Substitutions in a minibinder against a Crp/Fnr family regulator

The target is a Crp/Fnr family transcriptional regulator from Desulfobacterales, possibly just one domain of it.

Target sequence: MPADIQTIKTFELFKDLKPEELEQLAALMHPIRITEGEVLTRRTDPAHSFYVVLSGNYMIYFKEGRAFTLHNRGDIIGMATVITPFRYRGTTVALTDGEVLEIAGDKFLDLIQSDAALGDRLMHRLNDILAERTVFPEGKKPPETVEAD

Starting binder sequence: SKELIKLLKKVVKEIKEDGDDEKEFAKDLVKLYNKYLRGYIKIEITEDNKIILINEKGEKEEVDIDDDSDQ

Predicted structure:
Amino acid sequence: MPADIQTIKTFELFKDLKPEELEQLAALMHPIRITEGEVLTRRTDPAHSFYVVLSGNYMIYFKEGRAFTLHNRGDIIGMATVITPFRYRGTTVALTDGEVLEIAGDKFLDLIQSDAALGDRLMHRLNDILAERTVFPEGKKPPETVEAD
Amino acid sequence: SKELIKLLKKVVKEIKEDGDDEKEFAKDLVKLYNKYLRGYIKIEITEDNKIILINEKGEKEEVDIDDDSDQ
């Protein structure tokens, strides 16, 4: 069942897209129920799935010891699906029951590559999200930002 | 609480020890969250073994778990 357009158009990644662009994205997204304790991504695995949080709390952790929670509706899991070398850099665990939208990484890449204007906007937004997660407010390595506002 | 600190030490250690049983680790994460951390809207662990917690009011707590005492 494809995703609800009225829902996805509110996400930072997909806001202000044309109606036809939202239809294409929604057709690639499938809601999946997630069970507490389930592992969504595994560090070093090929990144086959991209996820958008609908509900629940998740934690992603990385080899260097960083970890942070993802709990807002619209939060992104698995950006490695569209970033070389297309392998997850972190392991993501569901802290609660929840629901996510799943997108096959190859289909997401196909869409991005088939429409240069859409692809450029989406990749720019993904890079902004990634930069927010790697900004270094006070430590030796780039950490996720920690302000609640 | 001493139990929270012990669990946090275990979590940090397992994050850094690549190749450990992730199913076991996922259970530890869930247990820690459900027992101690549900009241926080954001939880972050830094590379230098600090834990940053942000509560529902946006207030930040910082815990340094880099000690070797266990009581």
């Amino acid at each position: 069942m494809p995703a609800d357009i009225q829902t996805i158009k509110t996400f930072e990644l997909f806001k202000d897209l044309k109606p036809e662009e939202l239809e294409q994205l929604a057709a690639l997204m499938h809601p999946i129920r997630i069970t507490e304790g389930e592992v969504l991504t595994r560090r070093t695995d090929p990144a086959h799935s991209f996820y958008v949080v609908l509900s629940g709390n998740y934690m992603i952790y990385f080899k260097e010891g960083r970890a942070f929670t993802l709990h807002n509706r619209g939060d992104i899991i698995g950006m490695a699906t569209v970033i070389t070398p297309f392998r997850y850099r972190g392991t993501t665990v569901a802290l609660t029951d929840g629901e996510v939208l799943e997108i096959a990484g190859d289909k997401f890449l196909d869409l991005i590559q088939s429409d240069a204007a859409l692809g450029d906007r989406l990749m720019h937004r993904l890079n902004d999200i990634l930069a927010e997660r790697t900004v270094f407010p006070e430590g030796k390595k780039p950490p996720e930002t920690v302000e609640a506002d | 609480s001493k139990e929270l600190i012990k669990l946090l030490k275990k979590v940090v250690k397992e994050i850094k020890e690549d190749g450990d049983d992730e199913k076991e680790f996922a259970k530890d994460l869930v247990k820690l969250y459900n027992k101690y951390l549900r009241g926080y809207i954001k939880i972050e662990i830094t590379e230098d073994n600090k834990i940053i917690l942000i509560n529902e009011k946006g207030e930040k707590e910082e815990v340094d778990i880099d000690d070797d005492s266990d009581q």

All structures and outcomes here are computed predictions, and none has been tested by experiment.

1. The first substitution was V30I, in the binder's second helix, where the valine rested against the target's E36. The variant was expected to bind about as well as the starting design, which remained the running best. Isoleucine kept the E36 contact, while the binder's L29 traded target residues Y61 and V93 for M59 and L95. There was apparently room for an extra carbon, but no reward for it.

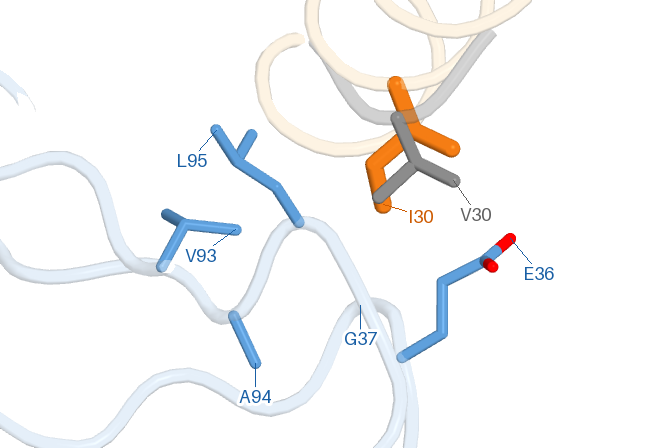
V30I beside target residues E36, G37, V93, A94 and L95, with the old side chain in gray, the new one in orange and the target's residues in blue. Each close-up shows one of several predicted models, with close polar atoms joined by dashes; only those that persist from model to model count as bonds in the text.

2. L4F replaced a leucine in the binder's first helix that had no lasting contact with the target. This design was expected to be a stronger binder and became the running best. The phenylalanine did not engage the target either, and the only contact gained was between the binder's L29 and the target's M59. The larger ring may have helped the binder's own packing, though the contacts do not establish that.

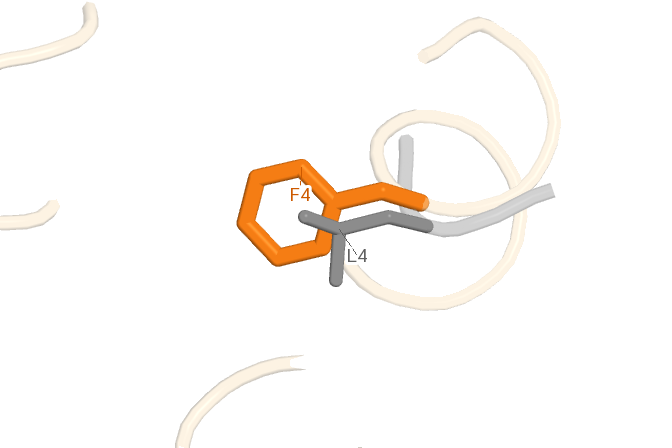
L4F, with no target residue near enough to be drawn.

3. E62L changed a glutamate on the binder's third strand that had no regular partner on the target. Predicted binding was essentially unchanged, so the substitution was dropped. Leucine found no partner either, which suggests that neither the charge nor a hydrophobic replacement mattered much here.

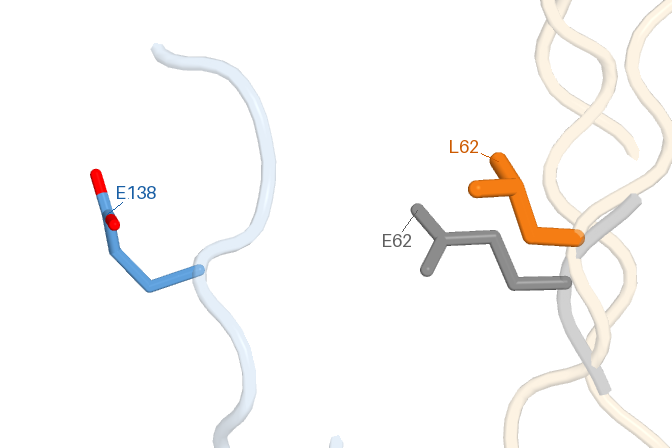
E62L, shown with the target's E138.

4. L29E was made in the binder's second helix, where the leucine lay against target residues M59, V93 and L95. The result was expected to be a much weaker binder and was discarded. It could not be placed on the target with any confidence, so its contacts are unknown. The likely problem was putting a carboxylate against three hydrophobic side chains, where it would lose water and gain no compensating charge.

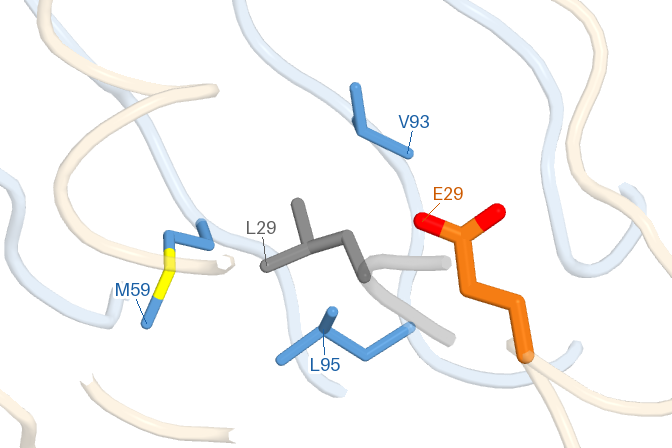
L29E laid onto the earlier design's pose, with target residues M59, V93 and L95.

5. T46S removed a methyl group from a threonine on the binder's first strand that only grazed the target's G65 and R66. Binding was expected to stay about the same, and threonine was retained. Serine brushed the same two residues just as lightly, so the methyl group was probably contributing little.

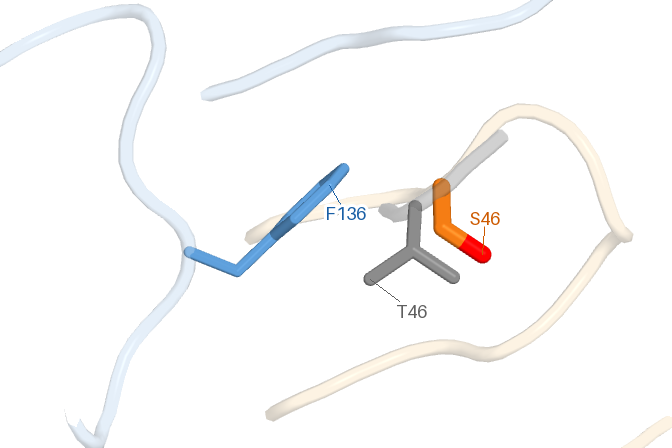
T46S, shown with the target's F136.

6. E47K reversed the charge of a binder loop residue that leaned on the target's E64. The variant was expected to be neither a stronger nor a weaker binder, and it was not kept. Lysine still touched E64 but formed no salt bridge. Replacing an acid next to another acid looks attractive, but charges at a flexible, watery edge are often well screened, which may have been the case here.

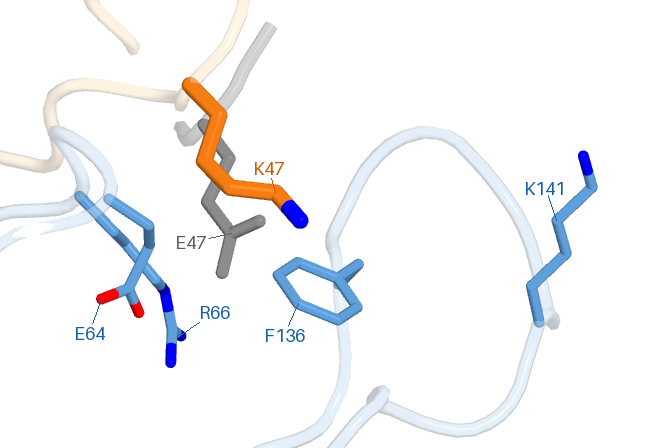
E47K among target residues E64, R66, F136 and K141.

7. E62P returned to the third-strand glutamate of the binder, which made no persistent contact with the target. The prediction for binding hardly moved, and the running best stood. Proline also stayed clear of the target. It restricts the backbone and lacks an amide hydrogen, so it often disrupts strands, but this spot seemed to tolerate it.

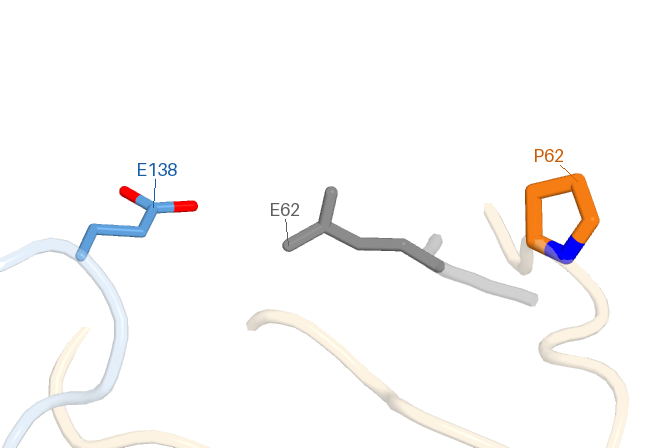
E62P, shown with the target's E138.

8. E62H put histidine in place of the same unengaged binder glutamate. This variant was expected to bind on a par with the running best and was set aside. The ring made no lasting target contact. With four very different side chains behaving alike, position 62 appeared to have little say in binding.

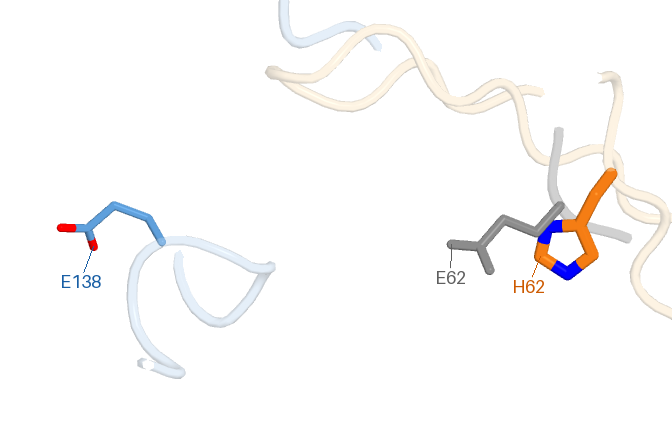
E62H, shown with the target's E138.

9. Y33E replaced a tyrosine in the binder's second helix that hydrogen-bonded to the target's N57 and lay against its L95. A much weaker binder was expected, and the tyrosine stayed. Glutamate still bonded to N57 and touched both L95 and T96, so the contacts alone did not explain the drop. Presumably the broad aromatic ring mattered, covering nonpolar surface in a way that a small, charged group could not.

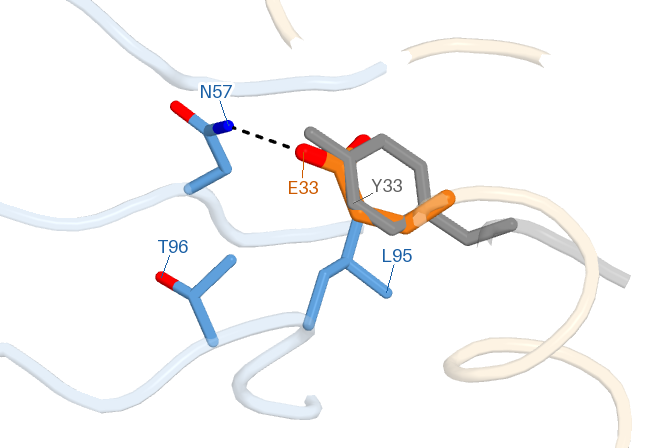
Y33E with target residues N57, L95 and T96.

10. V30S put a small polar residue where the binder's valine rested on the target's E36. The variant was expected to be a weaker binder and was not carried forward. Serine kept that contact and even added a hydrogen bond to E36. Since valine and isoleucine had performed alike, the position probably valued branched hydrophobic bulk more than a bond that water could supply equally well.

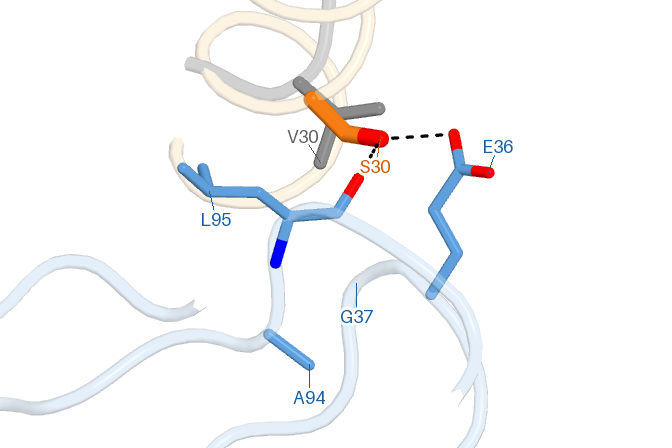
V30S with target residues E36, G37, A94 and L95.

11. I41V shortened a residue on the binder's first strand whose backbone hydrogen-bonded to the target's H71. It gave what was expected to be a stronger binder, and it joined L4F in the running best. Valine now sat against H71 and made a backbone-to-backbone hydrogen bond with the target's T69. One reading is that losing a carbon let the strand settle more comfortably beside the target's strand, while preserving the beta-branching that suits sheets.

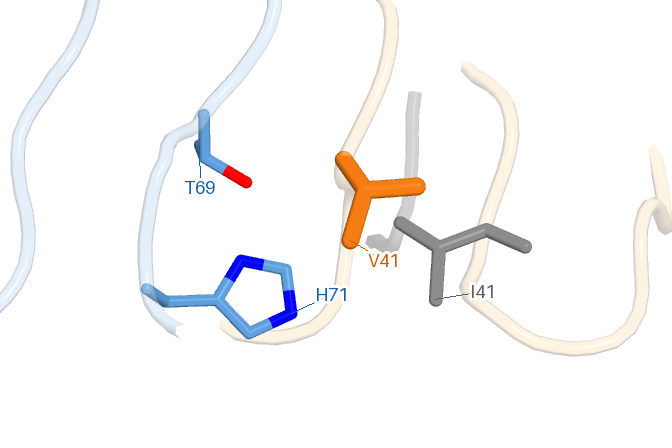
I41V with target residues T69 and H71, the old binder laid onto the new pose.

12. D18E lengthened a binder loop aspartate that formed salt bridges with the target's R43 and K63. The longer acid was expected to make a weaker binder, so aspartate was kept. Both salt bridges survived, but the pose shifted. The binder's I15 and K16 reached the target's G65, while its L29 moved from Y61 to L95, its V30 lost L95 and its Y33 lost M59. Accommodating the extra methylene may have displaced the binder, so the right charge alone was apparently not enough.

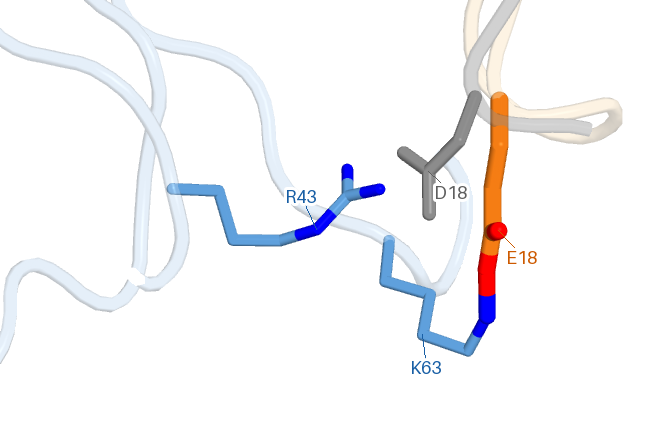
D18E with target residues R43 and K63.

13. Y40L changed a tyrosine in the binder loop just before the first strand, where it made only slight contact with the target's T69. This design was expected to be a far weaker binder and was rejected. Leucine's backbone hydrogen-bonded to T69, and the binder's Y33 bonded to the target's N57, while L29, V30 and Y33 of the binder lost the same contacts as in step 12. Those changes hardly account for so large a drop. The tyrosine may have braced the junction between helix and strand.

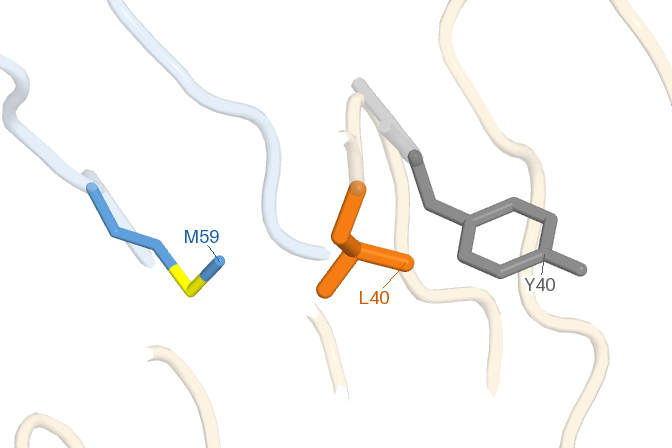
Y40L, shown with the target's M59.

14. V41L altered the binder's first-strand valine, which touched the target's H71 and shared a backbone hydrogen bond with its T69. With leucine, the design was expected to be a weaker binder, and valine remained. The pose shifted, and the T69 bond gave way to a backbone bond to H71, as seen earlier with isoleucine. The binder's Y33 also left the target's M59 and T69 and bonded to N57. Valine had now outperformed both larger side chains, suggesting that space here was limited.

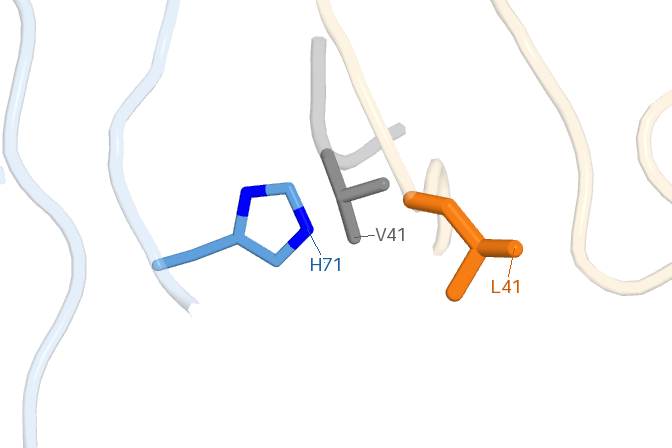
V41L with the target's H71, the old binder laid onto the new pose.

15. L29F enlarged the binder leucine that at this point nestled among the target's M59, Y61 and V93. Expected binding was weaker, and the running best was unchanged. Phenylalanine touched only M59. The binder's E22 also lost its salt bridge to the target's R42 and its contact with V39, and the binder's V41 came away from H71. The rigid ring probably fitted poorly and disturbed its surroundings. Together with step 4, this pointed to a site that cared about shape as well as hydrophobicity.

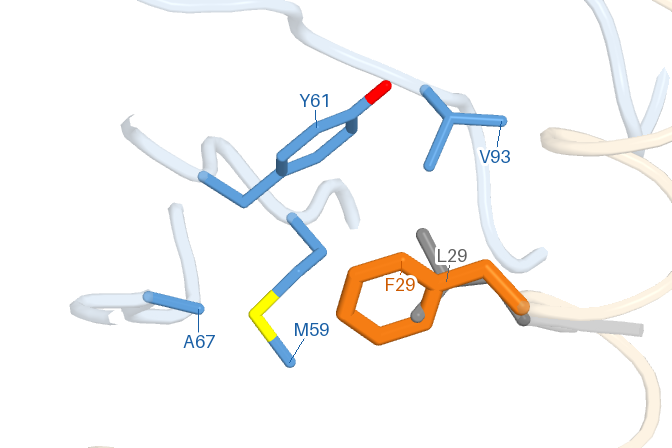
L29F among target residues M59, Y61, A67 and V93.

16. F25L replaced a phenylalanine in the binder's second helix that lay against the target's Y61. The variant was expected to be a stronger binder and took over as the running best. Leucine kept the Y61 contact as the pose shifted. The binder's A26 met the target's V93, and its I15 and K16 met G65, while L29 and Y33 lost M59 and V30 lost L95. The smaller side chain may have let the helix seat better. The G65 contacts were unlikely to be the whole reason, since they also appeared in steps 12 and 14.

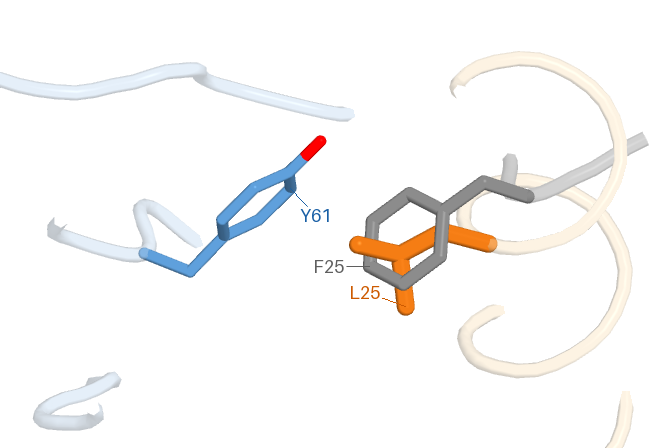
F25L with the target's Y61.

17. E14S trimmed a glutamate in the binder's first helix that did not consistently reach the target. No real change in binding was expected, and the substitution was left out. Serine made no lasting contact either, so the charge here seemed dispensable.

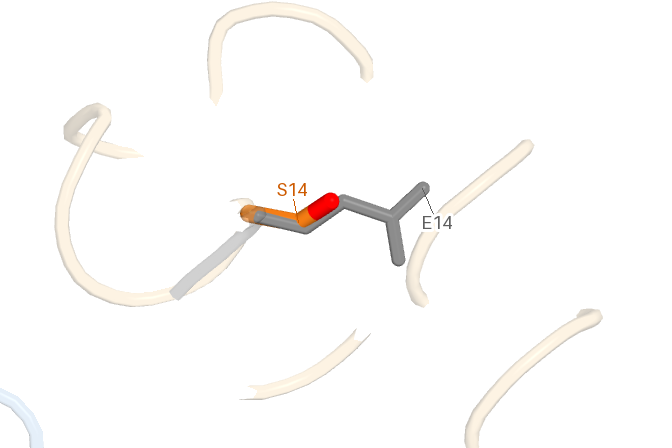
E14S, with no target residue close enough to draw.

18. D21N neutralized an aspartate in the loop before the binder's second helix, another residue without a stable target partner. The variant was expected to be about as strong a binder as the running best, which was retained. Asparagine likewise stayed off the target, and its similar size probably let it fill the same role in the loop.

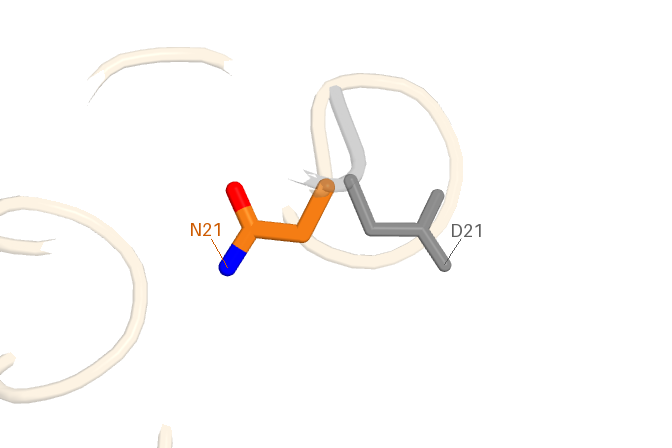
D21N, with no target residue within drawing range.

The best design overall came from step 16 and carried L4F, F25L and I41V. It was expected to be a far stronger binder than the starting design, and its interface was predicted with confidence.

Final binder sequence: SKEFIKLLKKVVKEIKEDGDDEKELAKDLVKLYNKYLRGYVKIEITEDNKIILINEKGEKEEVDIDDDSDQ

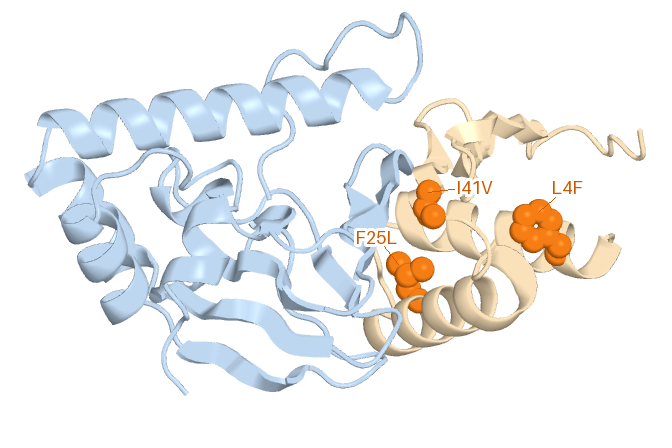
The whole final complex, with the target in pale blue, the binder in pale orange and the side chains that differ from the start as orange spheres.

For this target, the predictions favor a helix with moderately sized hydrophobic side chains facing the target's Y61, V93 and L95. On the binder, that means leucine at 25 and 29, valine or isoleucine at 30, and tyrosine at 33, where it can both cover L95 and bond to N57. Avoid acids at 29 and 33, serine at 30, and phenylalanine at 25 or 29.

They also favor a binder strand running alongside the target's A67 to H71. In the final model, the binder's I43 and I45 paired through their backbones with T69 and A67, though neither was varied. The compact valine was preferred at binder position 41, even though its backbone ended up bonded to H71 rather than T69.

Among the charged contacts, the predictions favor the short aspartate at binder position 18, next to the target's R43. The binder's E22, E44 and K60 formed further modelled salt bridges with the target's R42, R66 and E138, but their value was not tested. Binder positions 14, 21, 46, 47 and 62 were indifferent to the substitutions tried. Having little contact did not always make a position free to change, however: the predictions favor phenylalanine at binder position 4 and strongly favor tyrosine at 40, in both cases over leucine.